# Side-chain preferences of a minibinder against a VbhA domain protein

The site on the antitoxin VbhA domain-containing protein from Hymenobacter poses a problem of mixed chemistry. Its helices present aliphatic and aromatic side chains among polar groups and exposed backbone. A binder must cover the nonpolar surface without crowding it, and compensate any polar group that it takes out of water.

Target sequence: MPKSYFTAFPSDLPPDELTARRQRQRYAEWGLSVATMGGTPPAPAVIENLQAYINGEVQIEDLARMGADDPVPSPAYLATLSRHRLKQH

Starting minibinder, 94 residues: SKEIMKFLREEMKGIKERFPSPEFQEVLKKLQKILEAYVKGEIKTPEEAQEELEKAFIEFLKKYPNVSRQKYIFASTYIVELFGDLAALKKAAQ

In silico complex, binder last:
């Protein structure tokens, strides 16, 4: 496992986007720390989905819409959820 | 304000629809009460509210140690994002 779960930010992000990604990463790290307090490591698919959320590629609402018993989604499925959210505006 | 409370209640309704298990509904009720108390000013600081949210989630995970934690990572991330939105809305309403 890498030293951190999440990739470094691109060096050329606009300041507002950098700030937003830092904030989303803090939220994702809080969610991870709460849910993994019993020592259960996060599945790789969960990390990939949170990375997409941090990057602004998906909304956390779309990730949270899945039921507790549903499989952890693939990145392709996440892209589909983002399009459905946009169409509902 | 009344608008912030309406926003919170609508968002929590959506989360409750996505997590229908009776066990998780129990914790969502506690989380909503904490967030409402924060909006009303009964919990004064963001730090106190965040501490109460964390305690509620920890209590849930202790009560149901066999629940799939991977899916609840997304729910907890959503709750803290919602809390951040509420804090920003309260500040803007000043």
């Amino acid at each position: 496992m890498p030293k951190s779960y999440f990739t470094a930010f691109p060096s050329d992000l606009p300041p507002d986007e950098l700030t937003a990604r830092r904030q989303r990463q803090r939220y994702a790290e809080w969610g991870l720390s709460v849910a993994t307090m019993g020592g259960t490591p996060p599945a790789p698919a969960v990390i990939e989905n949170l990375q997409a959320y941090i990057n602004g590629e998906v909304q956390i609402e779309d990730l949270a819409r899945m039921g507790a018993d549903d499989p952890v989604p693939s990145p392709a499925y996440l892209a589909t959820l983002s399009r459905h959210r946009l169409k509902q505006h | 304000s009344k608008e912030i409370m309406k926003f919170l209640r609508e968002e929590m309704k959506g989360i409750k629809e996505r997590f229908p298990s009776p066990e998780f509904q129990e914790v969502l009720k506690k989380l909503q009460k904490i967030l409402e108390a924060y909006v009303k000013g009964e919990i004064k600081t963001p730090e106190e509210a965040q501490e109460e949210l964390e305690k509620a989630f920890i209590e849930f995970l202790k009560k149901y140690p066999n629940v799939s934690r991977q899916k609840y990572i997304f729910a907890s991330t959503y709750i803290v994002e919602l809390f951040g939105d509420l804090a920003a809305l309260k500040k803007a309403a000043q």

The binder meets the target mainly through helix 4, with additional contacts from helix 3, helix 1 and a loop. All structures and outcomes here are computed predictions, not laboratory measurements. Each candidate is compared with the parent sequence, the best design at that point, and every mutation is in the binder.

## 1. K71R+F74Y+T77V

In helix 4, K71 hydrogen-bonds to the backbone of target G67 and D70 and touches A68. Binder F74 lies against target V46, N49, L50, L63 and M66, and T77 against target Y27, Y53 and I60. The candidate is predicted to associate more readily than the starting design and becomes the parent sequence.

R71 retains only target A68, Y74 hydrogen-bonds to target N49, and V77 adds target A28. Binder R18 also gains a hydrogen bond to the target E61 backbone. Both the added hydroxyl and the less polar valine could help, but this comparison cannot apportion credit.

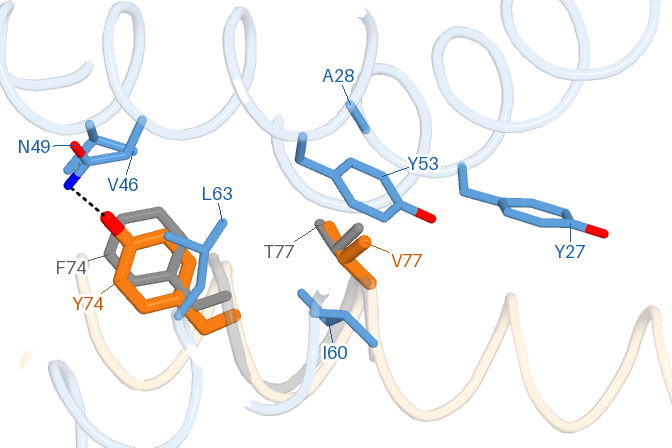
F74Y and T77V among target Y27, N49, Y53 and L63, with old side chains gray, new ones orange and target residues blue. The close-ups each come from a single predicted structure, whose polar contacts are dashed; the text goes by what most predictions agree on, which may be fewer bonds.

## 2. I58F+R71L+G84F

I58 in helix 3 contacts target M37; in helix 4, R71 contacts target A68 and G84 grazes target Y27. Predicted binding is lower, and the parent sequence stays.

F58 keeps target M37 and F84 rests on target Y27, but L71 only brushes target A64, which binder Y78 no longer contacts. The added hydrophobic bulk may unsettle helix 4, although no single mutation can be blamed.

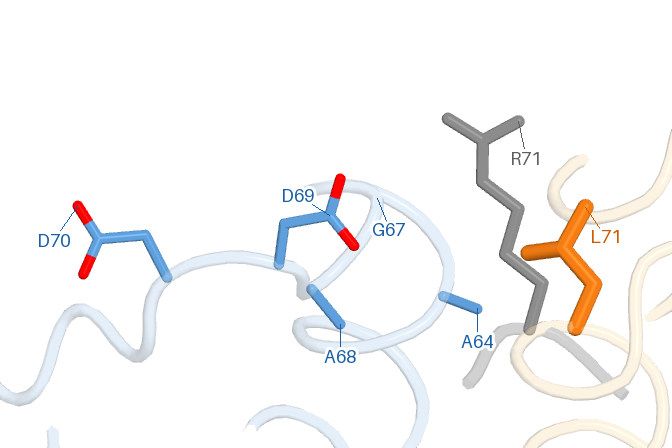
R71L near target A64, G67, A68 and D70.

## 3. V77W

V77 in helix 4 sits among target Y27, A28, Y53 and I60. Tryptophan greatly weakens the predicted affinity and is not retained.

The candidate has no reliably modelled bound arrangement, so its contacts are unknown. An indole is probably too large for the space that valine fills.

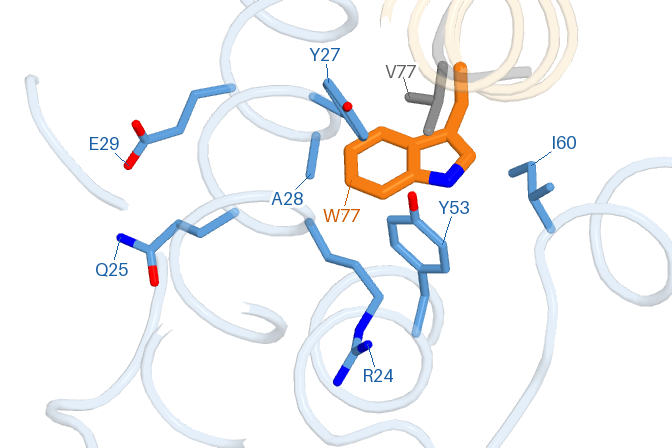
V77W laid onto the parent pose, with target Y27, A28, Y53 and I60.

## 4. V77G

This mutation removes the side chain that meets target Y27, A28, Y53 and I60. The expected result is a large loss of affinity, so valine remains.

Again, the binder cannot be placed with confidence. Glycine probably leaves a cavity and destabilizes the helix. Together with tryptophan, it suggests that this position accepts a narrow range of sizes.

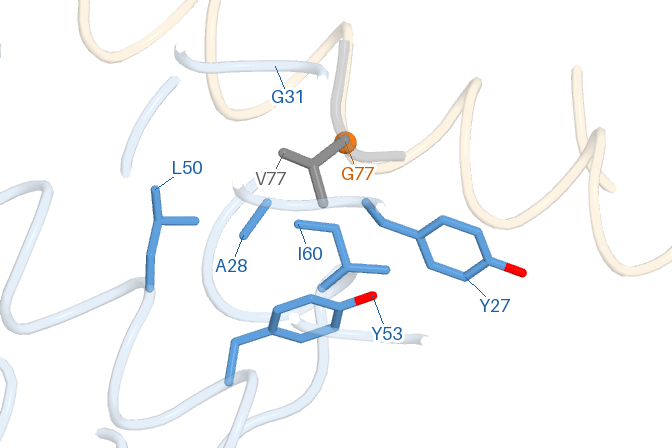
V77G laid onto the parent pose, with target Y27, A28, Y53 and I60.

## 5. Y74F

Y74 in helix 4 hydrogen-bonds to target N49 and lies against L50 and L63. Restoring phenylalanine is predicted to make a poorer binder, and tyrosine is kept.

F74 contacts target V46, L50, L63 and M66 but cannot bond to N49. Binder R18 also loses its bond to the target E61 backbone. This reversion isolates the hydroxyl, which probably helps by pairing with a polar group beside the hydrophobic patch.

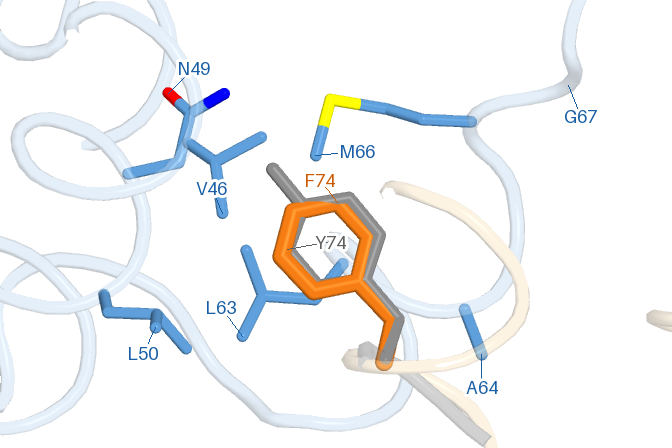
Y74F among target V46, N49, L50, L63 and M66.

## 6. Y72F

Y72 in helix 4 covers target V34 and A35. In the prediction, the candidate outperforms the parent sequence, and Y72F is carried forward.

F72 covers the same residues, and binder L61 gains contact with target V34. These nonpolar side chains offer a hydroxyl no partner, so removing it may lower the cost of burying the ring. The same substitution thus has opposite effects at binder positions 72 and 74.

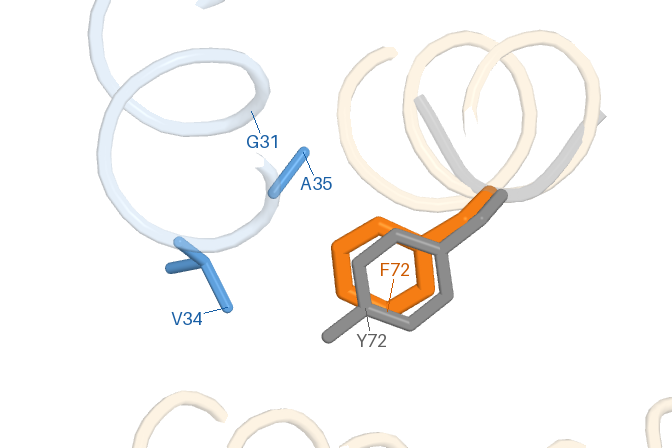
Y72F beside target G31, V34 and A35.

## 7. S76T

S76 in helix 4 makes only glancing contact with target W30 and G31. The candidate is predicted to associate about as readily as the parent sequence, which is retained.

T76 settles against target G31 and binder Q50 reaches target W30, while binder L61 loses target V34. These small changes may offset one another.

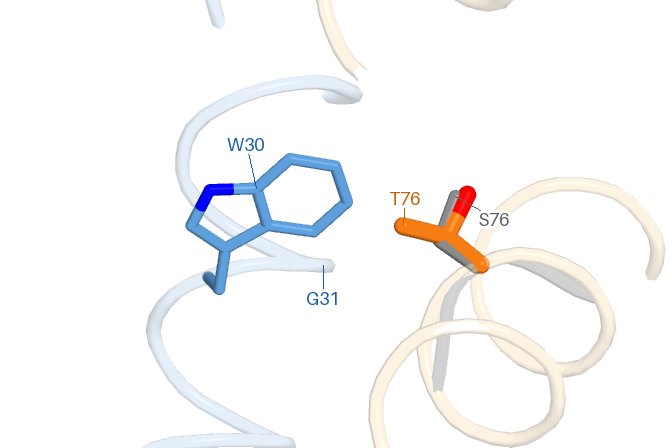
S76T beside target W30 and G31.

## 8. E54I

E54 in helix 3 lies against target W30. With isoleucine, computed binding is lower, and the mutation is dropped.

I54 still touches target W30, so the contacts do not explain the loss. A branched, nonpolar side chain may suit this location less well than flexible, charged glutamate.

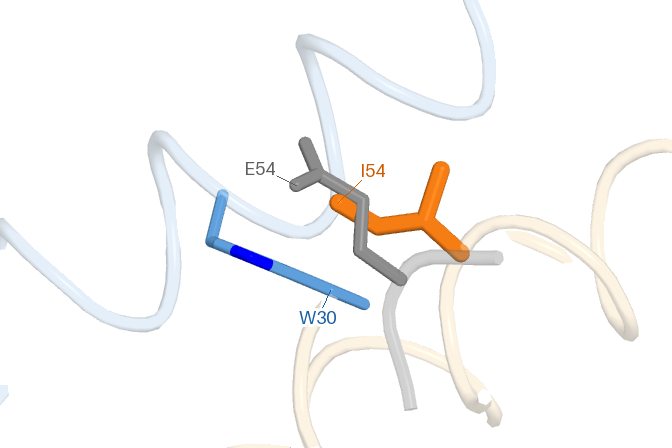
E54I beside target W30.

## 9. Y74V

In the current parent sequence, Y74 contacts target V46, L50, I60 and L63 and hydrogen-bonds to N49. Valine sharply weakens the modelled affinity and is not adopted.

V74 reaches only target L63 and A64. Binder R71 loses a hydrogen bond that it makes to the target A64 backbone in this parent, although binder E54 gains one to target W30. Valine lacks both the ring and the hydroxyl, which plausibly explains a larger penalty than with phenylalanine.

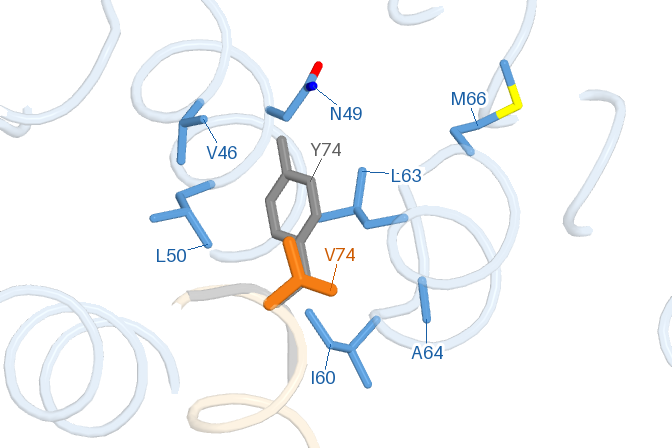
Y74V among target V46, N49, L50, L63 and A64.

## 10. R69F

R69 in helix 4 hydrogen-bonds to the backbone of target A35. The prediction points to a large loss of affinity, so arginine stays.

F69 lies against target A35, T36 and T40, but its side chain cannot donate a hydrogen bond. Elsewhere, binder E54 bonds to target W30, and binder E81 meets target I60 and avoids the like charge of E61. These gains apparently do not make up for the lost backbone interaction.

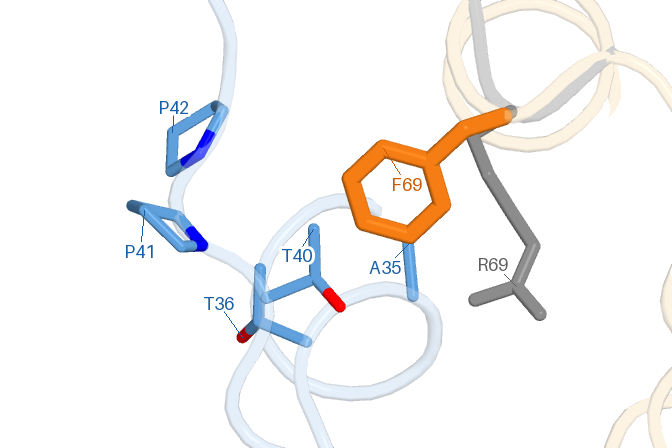
R69F near target A35, T36 and T40, with the parent binder laid onto the new pose.

## 11. F57L

F57 in helix 3 rests on target W30. Leucine is predicted to make a better binder, and F57L joins the parent sequence.

L57 keeps target W30, which binder Q50 now also touches, while binder L61 loses target V34. The smaller side chain may let helix 3 fit more comfortably around the indole. The same peripheral changes accompany S76T without benefit, so they alone are unlikely to explain the gain.

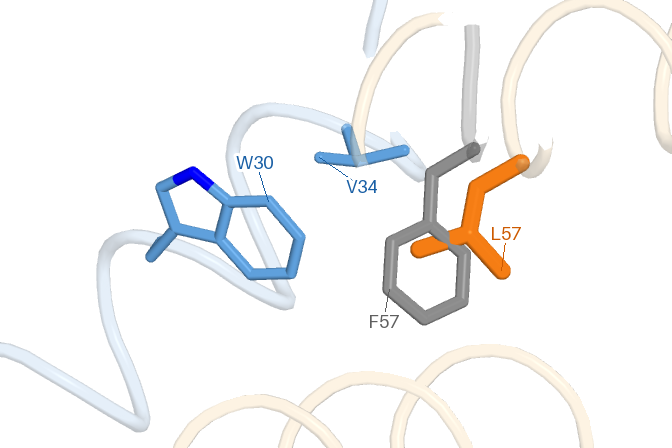
F57L beside target W30 and V34.

## 12. R18N+F72L+V77W

R18 in helix 1 bonds to the target E61 backbone and contacts E61 and A64. Binder F72 covers target V34 and A35, and V77 meets target Y27, A28, Y53 and I60. As modelled, the candidate falls far short of the parent sequence and is set aside.

No dependable complex emerges. V77W has this effect alone and is probably sufficient here, so little can be concluded about R18N or F72L.

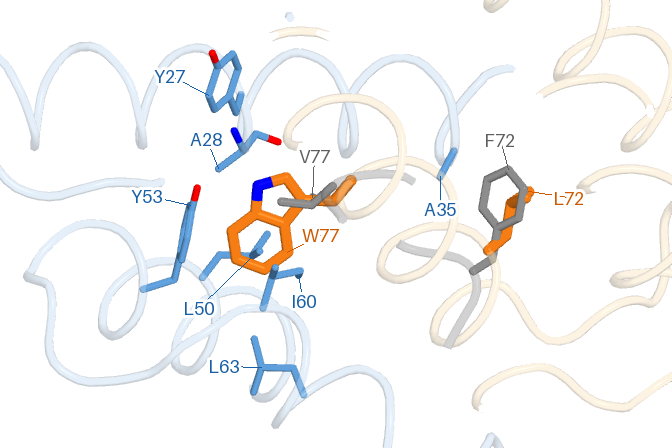
V77W and F72L with target Y27, A28, A35, Y53 and I60.

## 13. Y78V

Y78 in helix 4 spans target I60, E61 and A64. The candidate is predicted to associate far less readily than the parent sequence, which stands.

V78 retains only target I60. Valine appears too short to cover this face of the target helix, and its branching near the backbone may also disfavor the binder's own helix.

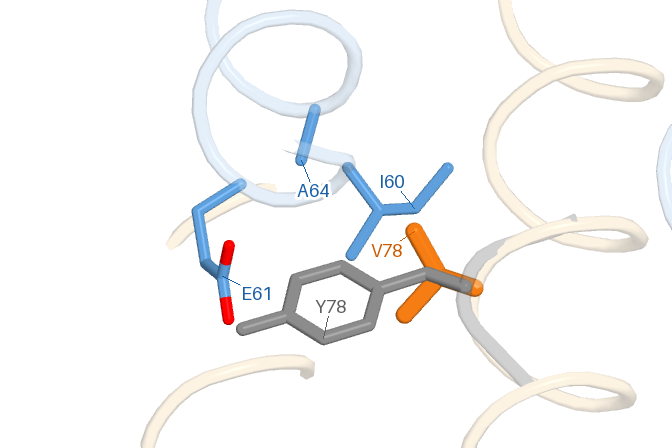
Y78V facing target I60, E61 and A64.

## 14. E54V

The mutation replaces the helix 3 glutamate that adjoins target W30. Predicted binding is much lower, and E54 is kept.

V54 still contacts target W30, leaving the cause unclear. Valine and isoleucine both remove the charge and introduce β-branching. Neither can form the hydrogen bond to target W30 that glutamate makes in some candidates, although that bond is not seen in the parent.

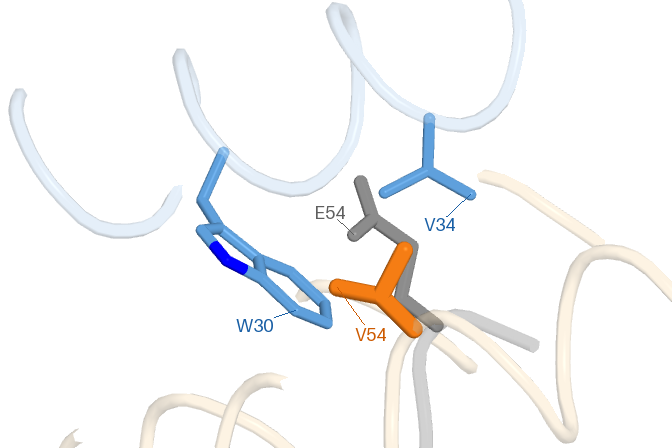
E54V beside target W30 and V34.

## 15. R18V+Q70L+F72W

R18 bonds to the target E61 backbone and touches E61 and A64. In helix 4, Q70 meets target V46 and F72 covers target V34 and A35. The combination greatly weakens the computed affinity and is discarded.

V18 contacts target A64 and R65 without the hydrogen bond. L70 adds target A68 and binder Y74 adds target A64, while W72 keeps only target A35. The missing bond and poorer coverage of target V34 are both plausible causes, but they cannot be separated.

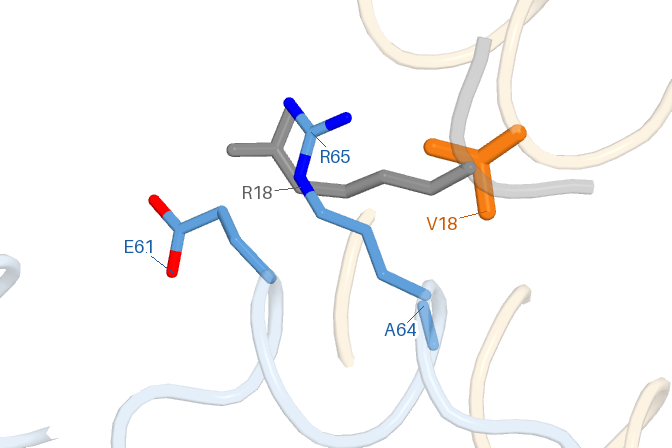
R18V near target E61, A64 and R65.

## 16. S21V+I58H+R71E

Loop residue S21 has no persistent target contact, I58 touches target M37, and R71 bonds to the target A64 backbone. A loss of affinity is expected, and the parent sequence is unchanged.

V21 likewise finds no lasting partner, H58 adds target V34, and binder E54 bonds to target W30. E71 only skims target M66, G67 and A68. A carboxylate cannot donate a hydrogen bond to a backbone carbonyl, which may contribute, though the other mutations could also be responsible.

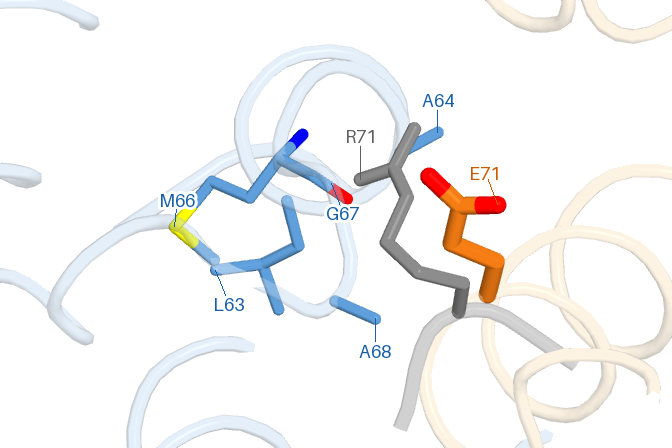
R71E near target A64, M66, G67 and A68.

## 17. Q70I+F72M+Y74M

Along helix 4, Q70 touches target V46, F72 covers target V34 and A35, and Y74 bonds to target N49 while contacting L50 and L63. These mutations are predicted to make a far poorer binder, and none is kept.

The placement is too uncertain for contacts to be assigned. Losing both aromatic rings may leave the helix poorly anchored. The other substitutions of Y74 make Y74M a suspect, but it is not isolated here.

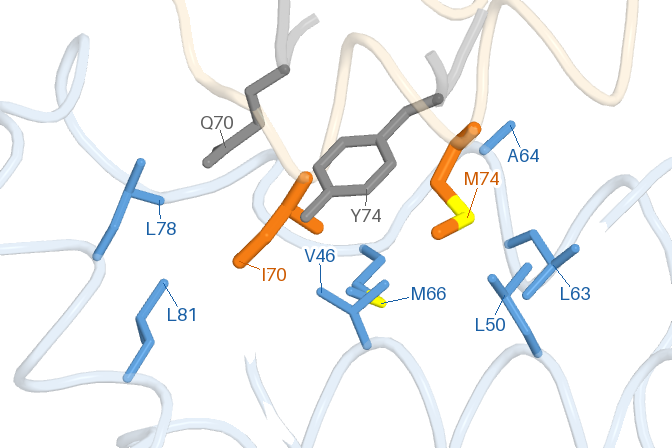
Y74M and Q70I with target V46, L50, L63 and M66.

## 18. Y78T

Y78 extends from helix 4 across target I60, E61 and A64. In the prediction, the candidate underperforms the parent sequence, so tyrosine remains.

T78 only brushes target I60 and A64, and binder R18 loses its bond to the target E61 backbone. As with valine, a short side chain probably covers too little surface. The contacts do not explain why threonine costs less than valine.

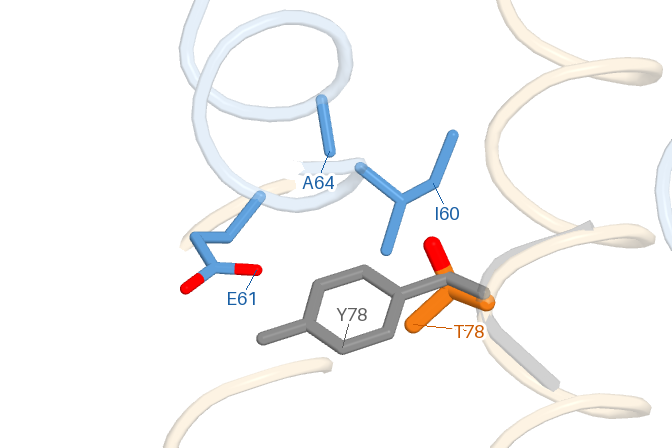
Y78T facing target I60, E61 and A64.

## Resulting design and target preferences

Candidate 11 is the best design overall. It carries F57L+K71R+Y72F+F74Y+T77V, has a confidently modelled interface, and is predicted to bind far better than the starting design.

Final sequence: SKEIMKFLREEMKGIKERFPSPEFQEVLKKLQKILEAYVKGEIKTPEEAQEELEKALIEFLKKYPNVSRQRFIYASVYIVELFGDLAALKKAAQ

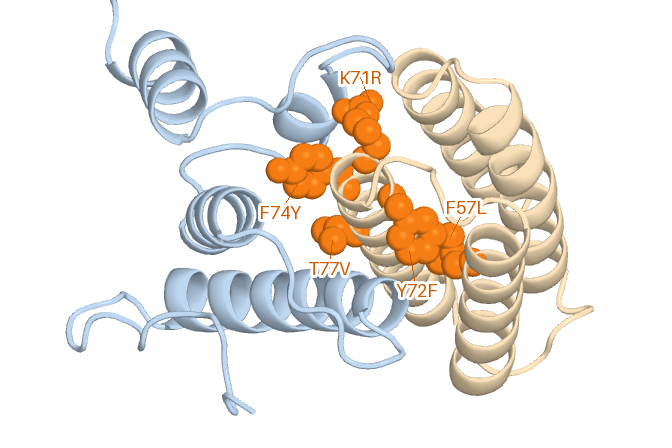
The final complex, with the target pale blue, the binder pale orange and side chains that differ from the start as orange spheres.

The predictions favor an interface carried by binder helix 4, with each side chain matched to its local surface. Position 74 prefers tyrosine, whose ring covers target L50 and L63 while its hydroxyl reaches N49. Position 77 suits a compact valine among target Y27, A28, Y53 and I60. Position 78 prefers a broad tyrosine across target I60, E61 and A64, and position 72 a phenylalanine over target V34 and A35.

Around this core, the predictions favor binder L57 and E54 beside target W30, and an arginine at position 69 to bond to the target backbone. Binder R18 and R71 make similar bonds, although their value is tested only in combinations.

The predictions disfavor tryptophan or glycine at binder position 77, short side chains at 74 and 78, β-branched hydrophobic residues at 54, and trading the hydrogen bond at 69 for additional nonpolar contact.